# Substitutions in a minibinder against a VCBS repeat-containing protein

The target is a VCBS repeat-containing protein from Bdelloidea, or possibly one domain of it.

Target sequence: MATVGVLLNRGNGTFSAQTTYLTGTGPFGLAITDVNGDGKPDIIVVNSGSNNVGVLLNIGNGTFSAQTTYSTGSSPGCVAAADVNGDGKTDIIVANLPSNNTGVLLNIGNGTFAAQTTYSTGYRPYYVAAADVNGDGKTDIIVANSGSNNVGVLLNYC

Starting binder: ELLMKYKSDEFELENRKLDDDNYEGILKIKGKELKTKVKKGKFKISKKKIDDYEVTLIFRPIGEDMFRFIIIINGKPYRMFFFEKLGMLLILQ

Modelled complex:
């Protein structure tokens, strides 16, 4: 069964025994960020074979909840986490490679997410990032498209 | 400077900081080493034949405190993510 394994640094460059958590099939990428406002980093995993992202909430002492999944486009690869609508909650951004779009799952509170809104990209987006690229104080989405040999930018107009 | 050391039955992996801009990944299998030096923000693919198998190490320092390793041993991939400030190593299997 597919898993994410978590090992904690014991403070001397060595790690604890691995604790594993179930994922969807084909886990490919991940992000670590606080999604429920409790100050603890949570795991966002890309389940490429199951066409979703899994969110594992940090419940303390290096342990995590079972994942809650949210549908994406086909074979999501890259994930980024950022506040894209200015509400102070970290959102999920995924690259949906065969679908030629980027999915944005807005954080609606307590580490839960709305269904994705998709934005067309160039051919086969393989990388996403979030940054303020035009200096307006709003987070934008940057996408690298493998089939088009270009970088697309999804500017945030909010 | 040694940032992390991981050991399993299959291999050992080390992550070292060489200076402010450069990092090193060291993969050890069956007493043999594959070293990869990478500048911050870049990645490198290194390959070595060990016994009858080709071994690949793809090492990417991501941002300030995140490191991605993809290790391929006889076609089997191990995707690993080290988050230095969080003290966490994550392994996708």
């Amino acid at each position: 069964m597919a898993t994410v394994g978590v090992l904690l640094n014991r403070g001397n460059g060595t790690f604890s025994a691995q604790t594993t958590y179930l994922t969807g099939t084909g886990p490919f990428g991940l992000a670590i960020t606080d999604v429920n406002g409790d100050g603890k980093p949570d795991i966002i995993v890309v389940n490429s074979g199951s066409n979703n992202v899994g969110v594992l909430l940090n419940i303390g002492n290096g342990t995590f909840s079972a994942q809650t999944t949210y549908s994406t486009g086909s074979s999501p690869g890259c994930v980024a986490a950022a506040d894209v609508n200015g509400d102070g909650k970290t959102d999920i951004i995924v690259a949906n490679l065969p679908s030629n779009n980027t999915g944005v799952l807005l954080n609606i509170g307590n580490g839960t997410f709305a269904a994705q809104t998709t934005y067309s990209t160039g051919y086969r987006p393989y990388y996403v990032a979030a940054a303020d690229v035009n200096g307006d104080g709003k987070t934008d989405i940057i996408v690298a498209n493998s089939g088009s040999n270009n970088v697309g930018v999804l500017l945030n107009y909010c | 400077e040694l940032l992390m050391k991981y050991k399993s039955d299959e291999f050992e992996l080390e992550n070292r900081k060489l200076d402010d801009d450069n990092y090193e990944g060291i993969l050890k299998i069956k007493g043999k080493e594959l070293k990869t030096k990478v500048k911050k923000g870049k990645f490198k693919i290194s390959k070595k034949k060990i016994d009858d198998y080709e071994v690949t190490l793809i090492f990417r320092p991501i941002g300030e405190d995140m490191f991605r390793f993809i290790i391929i041993i006889n076609g089997k991939p191990y995707r690993m993510f080290f988050f230095e400030k969080l003290g966490m190593l994550l392994i996708l299997q």

All structures and binding outcomes here are computed, and none has been checked by experiment.

## Step 1: F83->N/L89->R/L90->E

F83->N/L89->R/L90->E is predicted to impair binding severely, leaving no reliable placement for the binder. In the starting design, binder F83 lies against target L30 and I32, binder L89 against target L7 and F15, and binder L90 against target V6, L30, I32 and I43. Polar and charged groups probably suit these hydrophobic partners poorly, though no single substitution can be blamed.

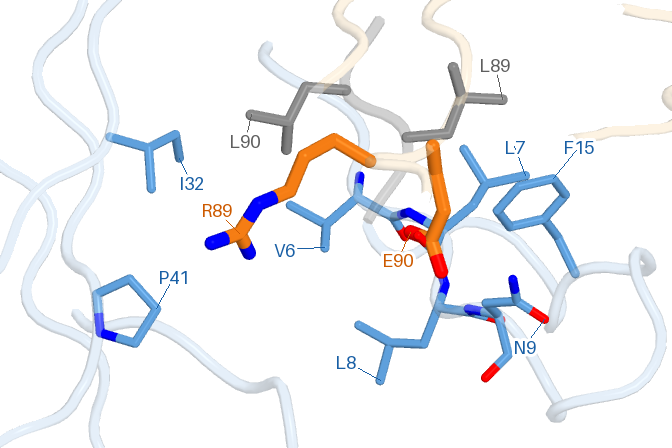
L90->E and L89->R, laid onto the earlier pose near target V6, L7, F15 and I32, with old side chains gray, new ones orange and target residues blue. The close-ups each come from a single predicted structure, whose polar contacts are dashed; the text follows the consensus of the predictions, so the two can differ.

## Step 2: L13->I

L13->I is predicted to be harmless, with about the same result as the start. Neither leucine nor its isomer makes lasting contact with the target from this site in the binder's second strand. The starting design remains the best design so far.

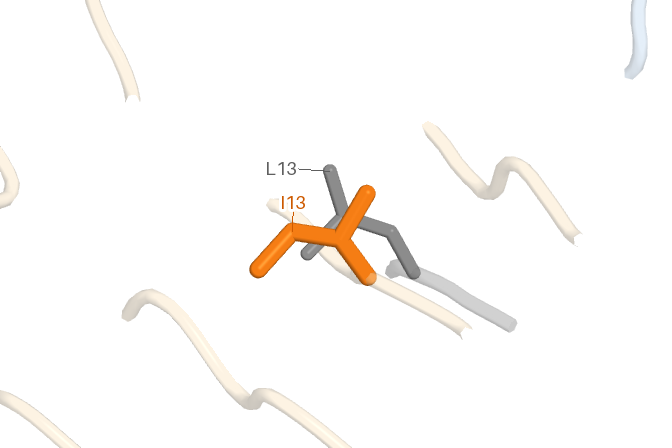
L13->I, with no target residue close enough to be drawn.

## Step 3: L2->F

L2->F is predicted to improve binding. The leucine, in the binder's first strand, has no consistent partner, whereas phenylalanine reaches target G13. Binder M4 also gains contact with that glycine, and binder M88 with target L8. Glycine leaves its backbone exposed, which plausibly gives a flat ring somewhere to rest. F2 is carried forward in the new best design so far.

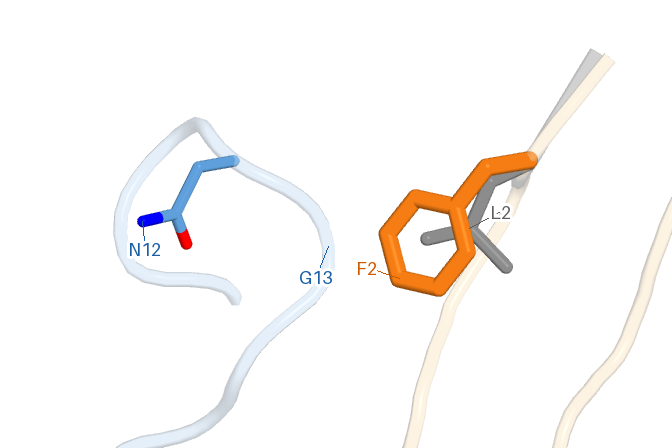
L2->F beside target N12 and G13.

## Step 4: M4->P/V38->I/Q93->S

The combination M4->P/V38->I/Q93->S is predicted to be very harmful and is dropped. Binder M4 rests against target G13 and F15, but proline only grazes F15. Binder F2 also loses target G13, and binder K5 loses its backbone hydrogen bond to it.

Binder position 38 stays off the interface, and S93 keeps the backbone bond to target T3. Proline, which lacks an amide hydrogen and fits strands poorly, is the likeliest cause, although it is not tested alone.

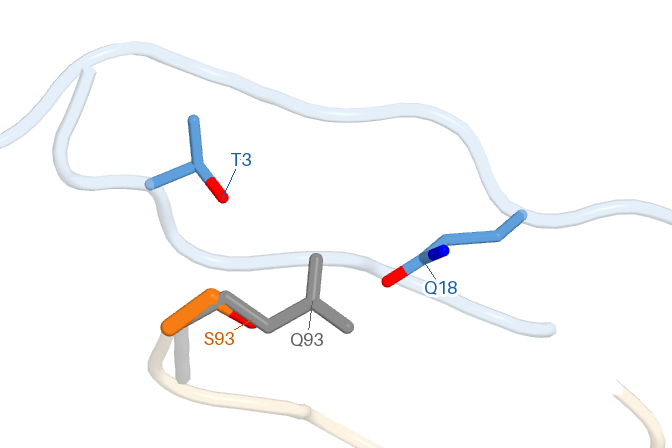
Q93->S near target T3 and Q18.

## Step 5: L89->I

L89->I is predicted to impair binding, so leucine stays. In the binder's ninth strand, isoleucine retains both the backbone hydrogen bond to target L7 and the side-chain contacts with target L7 and F15.

Elsewhere, binder M4, F82 and L92 lose target G13, F15 and G29, respectively, while binder F43 and R60 gain contacts around target N156. Branching closer to the backbone may shift the fit, at a cost these gains do not repay.

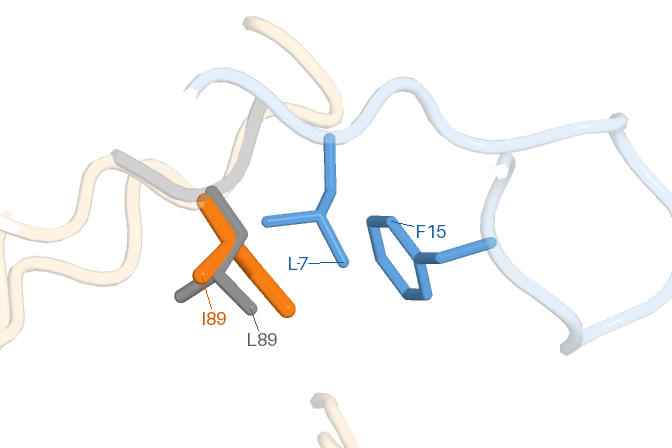
L89->I beside target L7 and F15.

## Step 6: L90->D

On its own, L90->D is predicted to be very harmful, and the model can no longer settle on a bound arrangement. Binder L90 sits among target V6, L30, I32 and I43. Aspartate would have to shed water there with no positive partner among those residues, a likely reason for the loss. Leucine is kept.

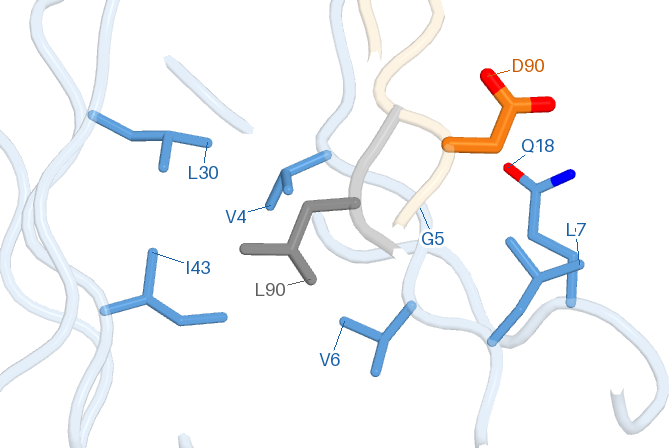
L90->D, laid onto the earlier pose near target V6, L30 and I43.

## Step 7: F81->W/L86->K/L89->N

F81->W/L86->K/L89->N is predicted to impair binding greatly, with no dependable pose, and is discarded. Binder F81, in the eighth strand, normally meets target L30, and the binder's loop residue L86 covers target I32 and P41. Tryptophan adds bulk, lysine brings charge to a nonpolar patch, and asparagine removes hydrophobic cover from target L7 and F15. Any of these could contribute.

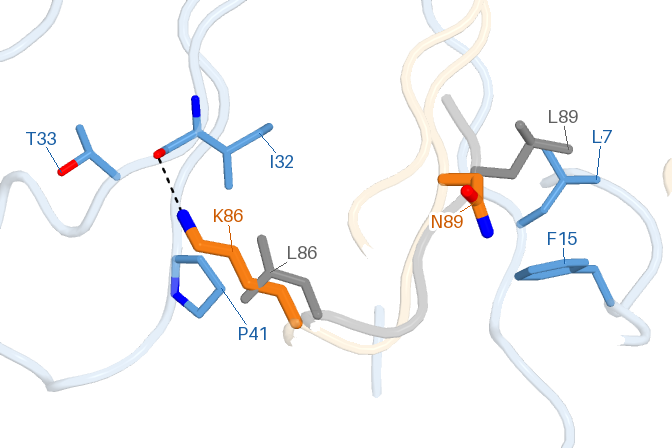
L89->N and L86->K, with target L7, F15, I32 and P41.

## Step 8: M88->L

M88->L is predicted to leave binding essentially unchanged. The binder's methionine contacts target L8 and F64, while leucine only brushes target V6, L7, L8, F15 and I32. Those particular methionine contacts seem dispensable, at least when the replacement is hydrophobic. With nothing gained, M88 stays.

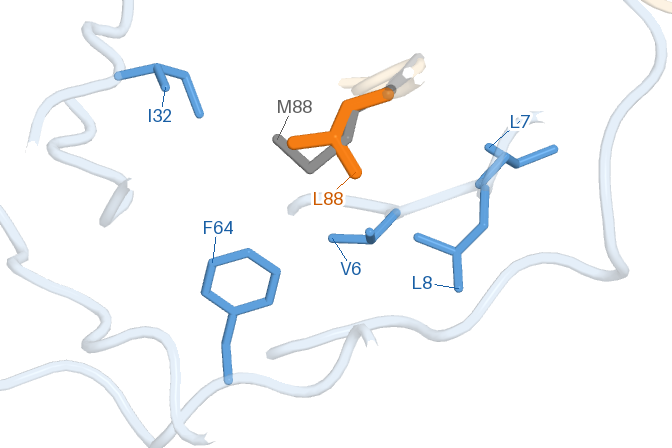
M88->L among target V6, L7, L8, I32 and F64.

## Step 9: L92->H

L92->H is predicted to do substantial harm and is not retained. Near the end of the ninth strand, binder L92 nestles against target V4, P27, F28, G29 and L30. Histidine keeps V4, P27 and F28 and adds V45, but loses G29 and L30. A rigid, polar ring probably fits this hydrophobic hollow less well than leucine.

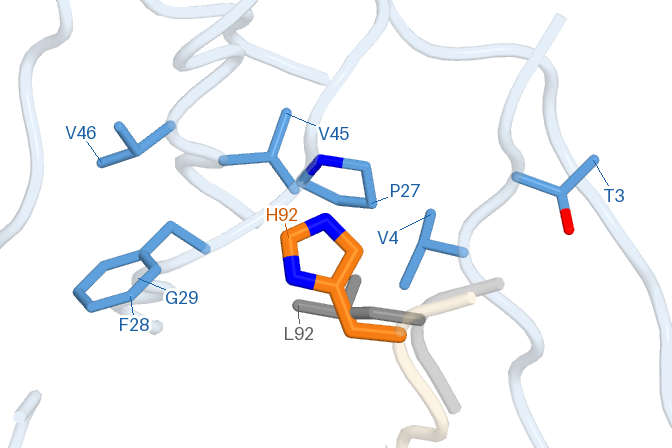
L92->H near target V4, P27, F28, G29 and V45.

## Step 10: F2->Y/M4->H/L90->A

Together, F2->Y/M4->H/L90->A are predicted to impair binding sharply, and none is kept. Binder Y2 loses steady contact with the target, and binder H4 holds target F15 but not G13. Binder A90 only skims target V4, G5 and L30, where leucine made broad contact.

Binder M88 gains target V6, while binder L92 loses target G29. Both an underfilled pocket and a loosened first strand could explain the result.

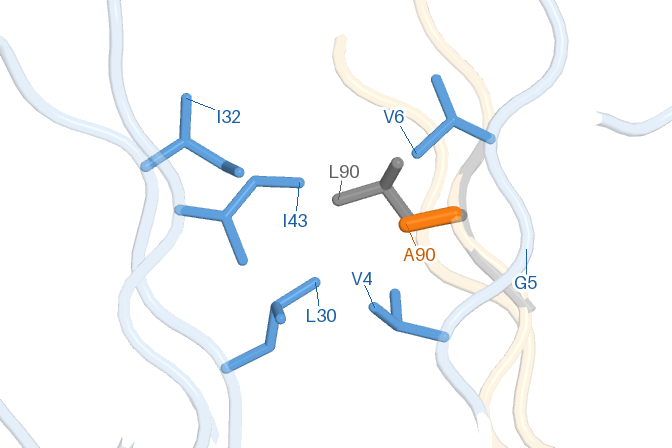
L90->A among target V4, G5, V6, L30, I32 and I43.

## Step 11: L89->W

L89->W is predicted to be very harmful, yielding no trustworthy model of the complex. Tryptophan can offer plenty of nonpolar surface to target L7 and F15, but its double ring may be too large for the space binder L89 occupies. The best design so far is unchanged.

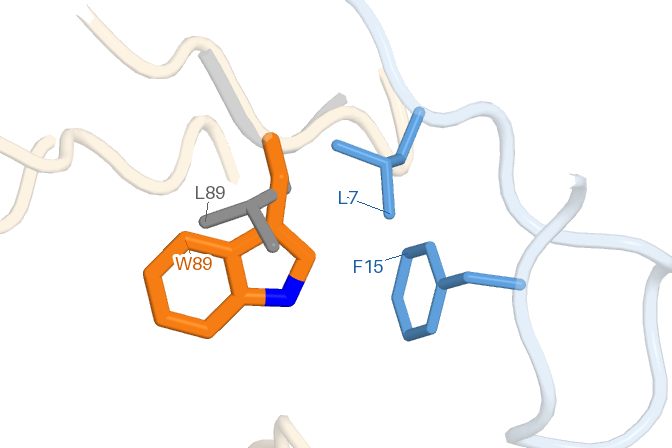
L89->W with target L7 and F15.

## Step 12: K5->R/F81->Y/L89->Y

K5->R/F81->Y/L89->Y is predicted to impair binding heavily and is set aside. Both tyrosines keep their predecessors' contacts, binder Y81 with target L30 and binder Y89 with target L7 and F15. Binder R5, however, lacks the backbone bond to target G13 and only grazes target L7.

The first strand appears to slip: binder L3 now forms backbone bonds with target G13 and F15, binder F2 reaches F15, and binder M4 loses G13. Binder L90 also loses target I32. The slip or the added hydroxyls might be responsible, and this step cannot separate them.

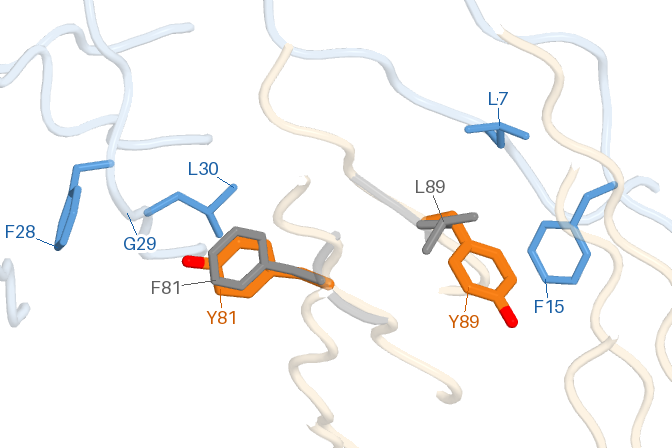
L89->Y and F81->Y near target L7, F15, F28 and L30.

## Step 13: F82->W/L86->P/L92->V

F82->W/L86->P/L92->V is predicted to be highly harmful, leaving the binder's position uncertain, and is not adopted. Tryptophan might crowd target F15, the partner of binder F82. Proline constrains the binder loop beside target I32 and P41, and valine shortens the side chain that fills the hollow between target V4 and L30. Their separate effects are unknown.

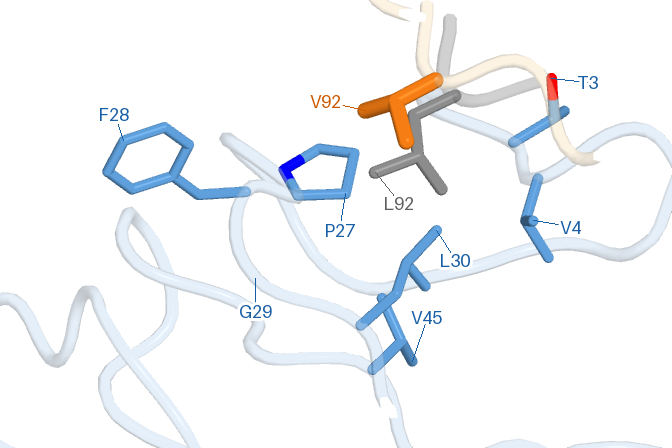
L92->V near target V4, P27, F28, G29 and L30.

## Step 14: R79->F

R79->F is predicted to impair binding, so arginine stays. Both side chains contact target F28 from the binder's eighth strand. Binder L92 loses target G29, while binder F43, R60 and R68 gain contacts at target L155 and N156. Arginine's flexibility or its positive charge beside an aromatic ring may matter, but the contacts give no clear explanation.

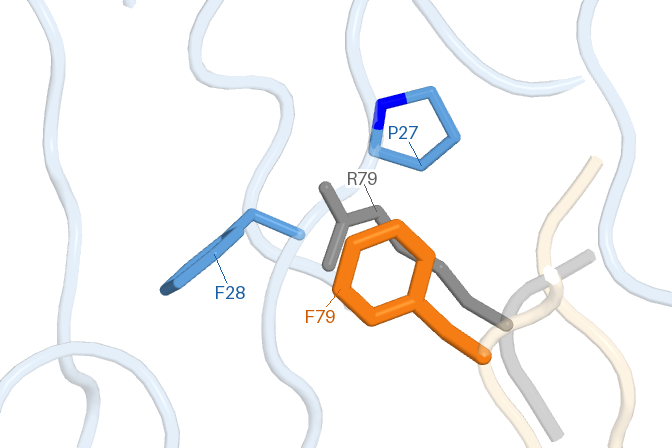
R79->F beside target P27 and F28.

## Step 15: F83->Y

F83->Y is predicted to be harmless, though no real improvement. The binder's ring still lies against target L30 and I32, and binder L90 picks up target V4. There is apparently room for a hydroxyl here. The best design so far keeps F83.

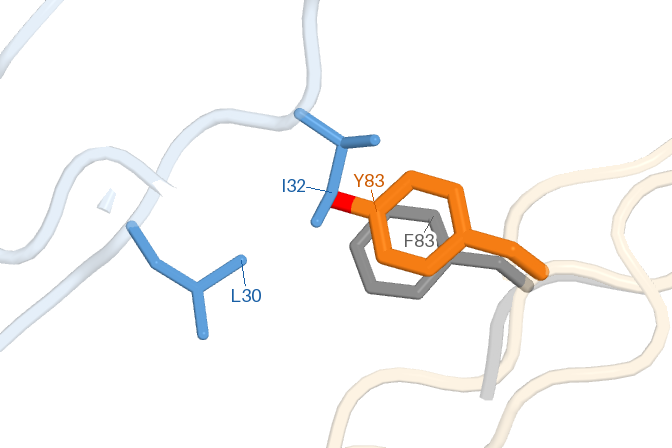
F83->Y with target L30 and I32.

## Step 16: Y6->F/F82->L/L86->Y

Y6->F/F82->L/L86->Y is predicted to make little difference to binding and is not carried forward. Each new binder residue keeps the old partners: F6 meets target L7, L82 meets target F15, and Y86 meets target I32 and P41. Binder F43 and R68 gain contacts along target L155 to Y157, while binder M4 loses target G13. These sites seem to accept other largely hydrophobic side chains, although opposing effects could cancel.

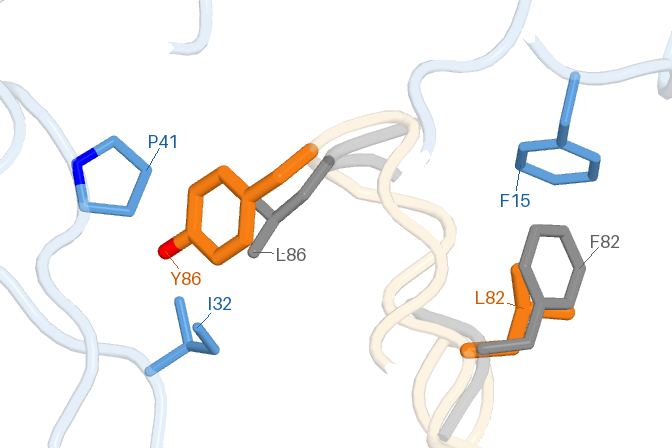
L86->Y and F82->L near target F15, I32 and P41.

## Step 17: V38->I/P61->N/L89->F

V38->I/P61->N/L89->F is predicted to improve binding, and all three are kept. Binder positions 38 and 61 make no lasting target contact before or after. Binder F89 preserves the backbone bond to target L7 and the contacts with target L7 and F15.

Binder R60 gains a hydrogen bond to target N156, and binder F81 reaches target G29. Binder L90 trades target V6 and I32 for V4, and binder M88 loses target L8. Phenylalanine may fit well because it lacks isoleucine's early branch, tryptophan's bulk and tyrosine's hydroxyl. Yet removing the proline next to binder R60 could also help, so the credit belongs to the set.

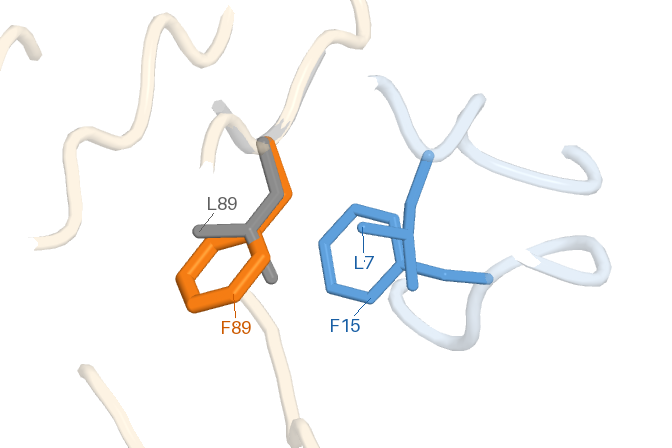
L89->F beside target L7 and F15.

## The final design

The best design overall carries L2->F/V38->I/P61->N/L89->F. It is predicted to bind far better than the start, with a confidently modelled interface.

Final binder: EFLMKYKSDEFELENRKLDDDNYEGILKIKGKELKTKIKKGKFKISKKKIDDYEVTLIFRNIGEDMFRFIIIINGKPYRMFFFEKLGMFLILQ

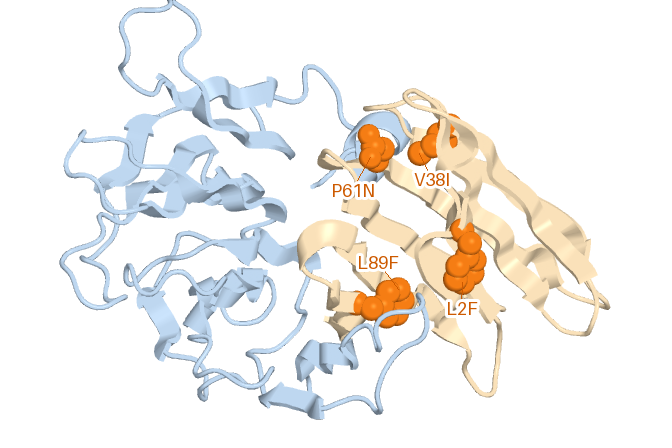
The whole final complex, with the target pale blue, the binder pale orange and side chains that differ from the start as orange spheres.

## What this target wants from a binder

The predictions favor strand pairing supported by well-fitted hydrophobic side chains. Binder G87, F89, I91 and Q93 form backbone hydrogen bonds with target N9, L7, G5 and T3, respectively. Binder K5 bonds to the backbone of target G13, with binder F2 and M4 covering that region.

At binder positions 90 and 92, the predictions favor leucine, facing the hydrophobic surface around target V4 and L30. Position 89, against target L7 and F15, does best with leucine or, alongside the other final substitutions, phenylalanine. Binder positions 6, 82, 83, 86 and 88 appear more tolerant of hydrophobic or aromatic exchanges. Binder F81 remains against target L30, arginine is preferred to phenylalanine at binder position 79, and binder F43, R60 and R68 engage the target's C-terminal end.

The clearest things to avoid in the binder are aspartate at 90, histidine at 92, and isoleucine or tryptophan at 89, each predicted to be harmful alone. Proline at 4 or 86, smaller side chains at 90 or 92, and other polar or charged replacements on the hydrophobic face are suspect, but that evidence comes only from combined substitutions.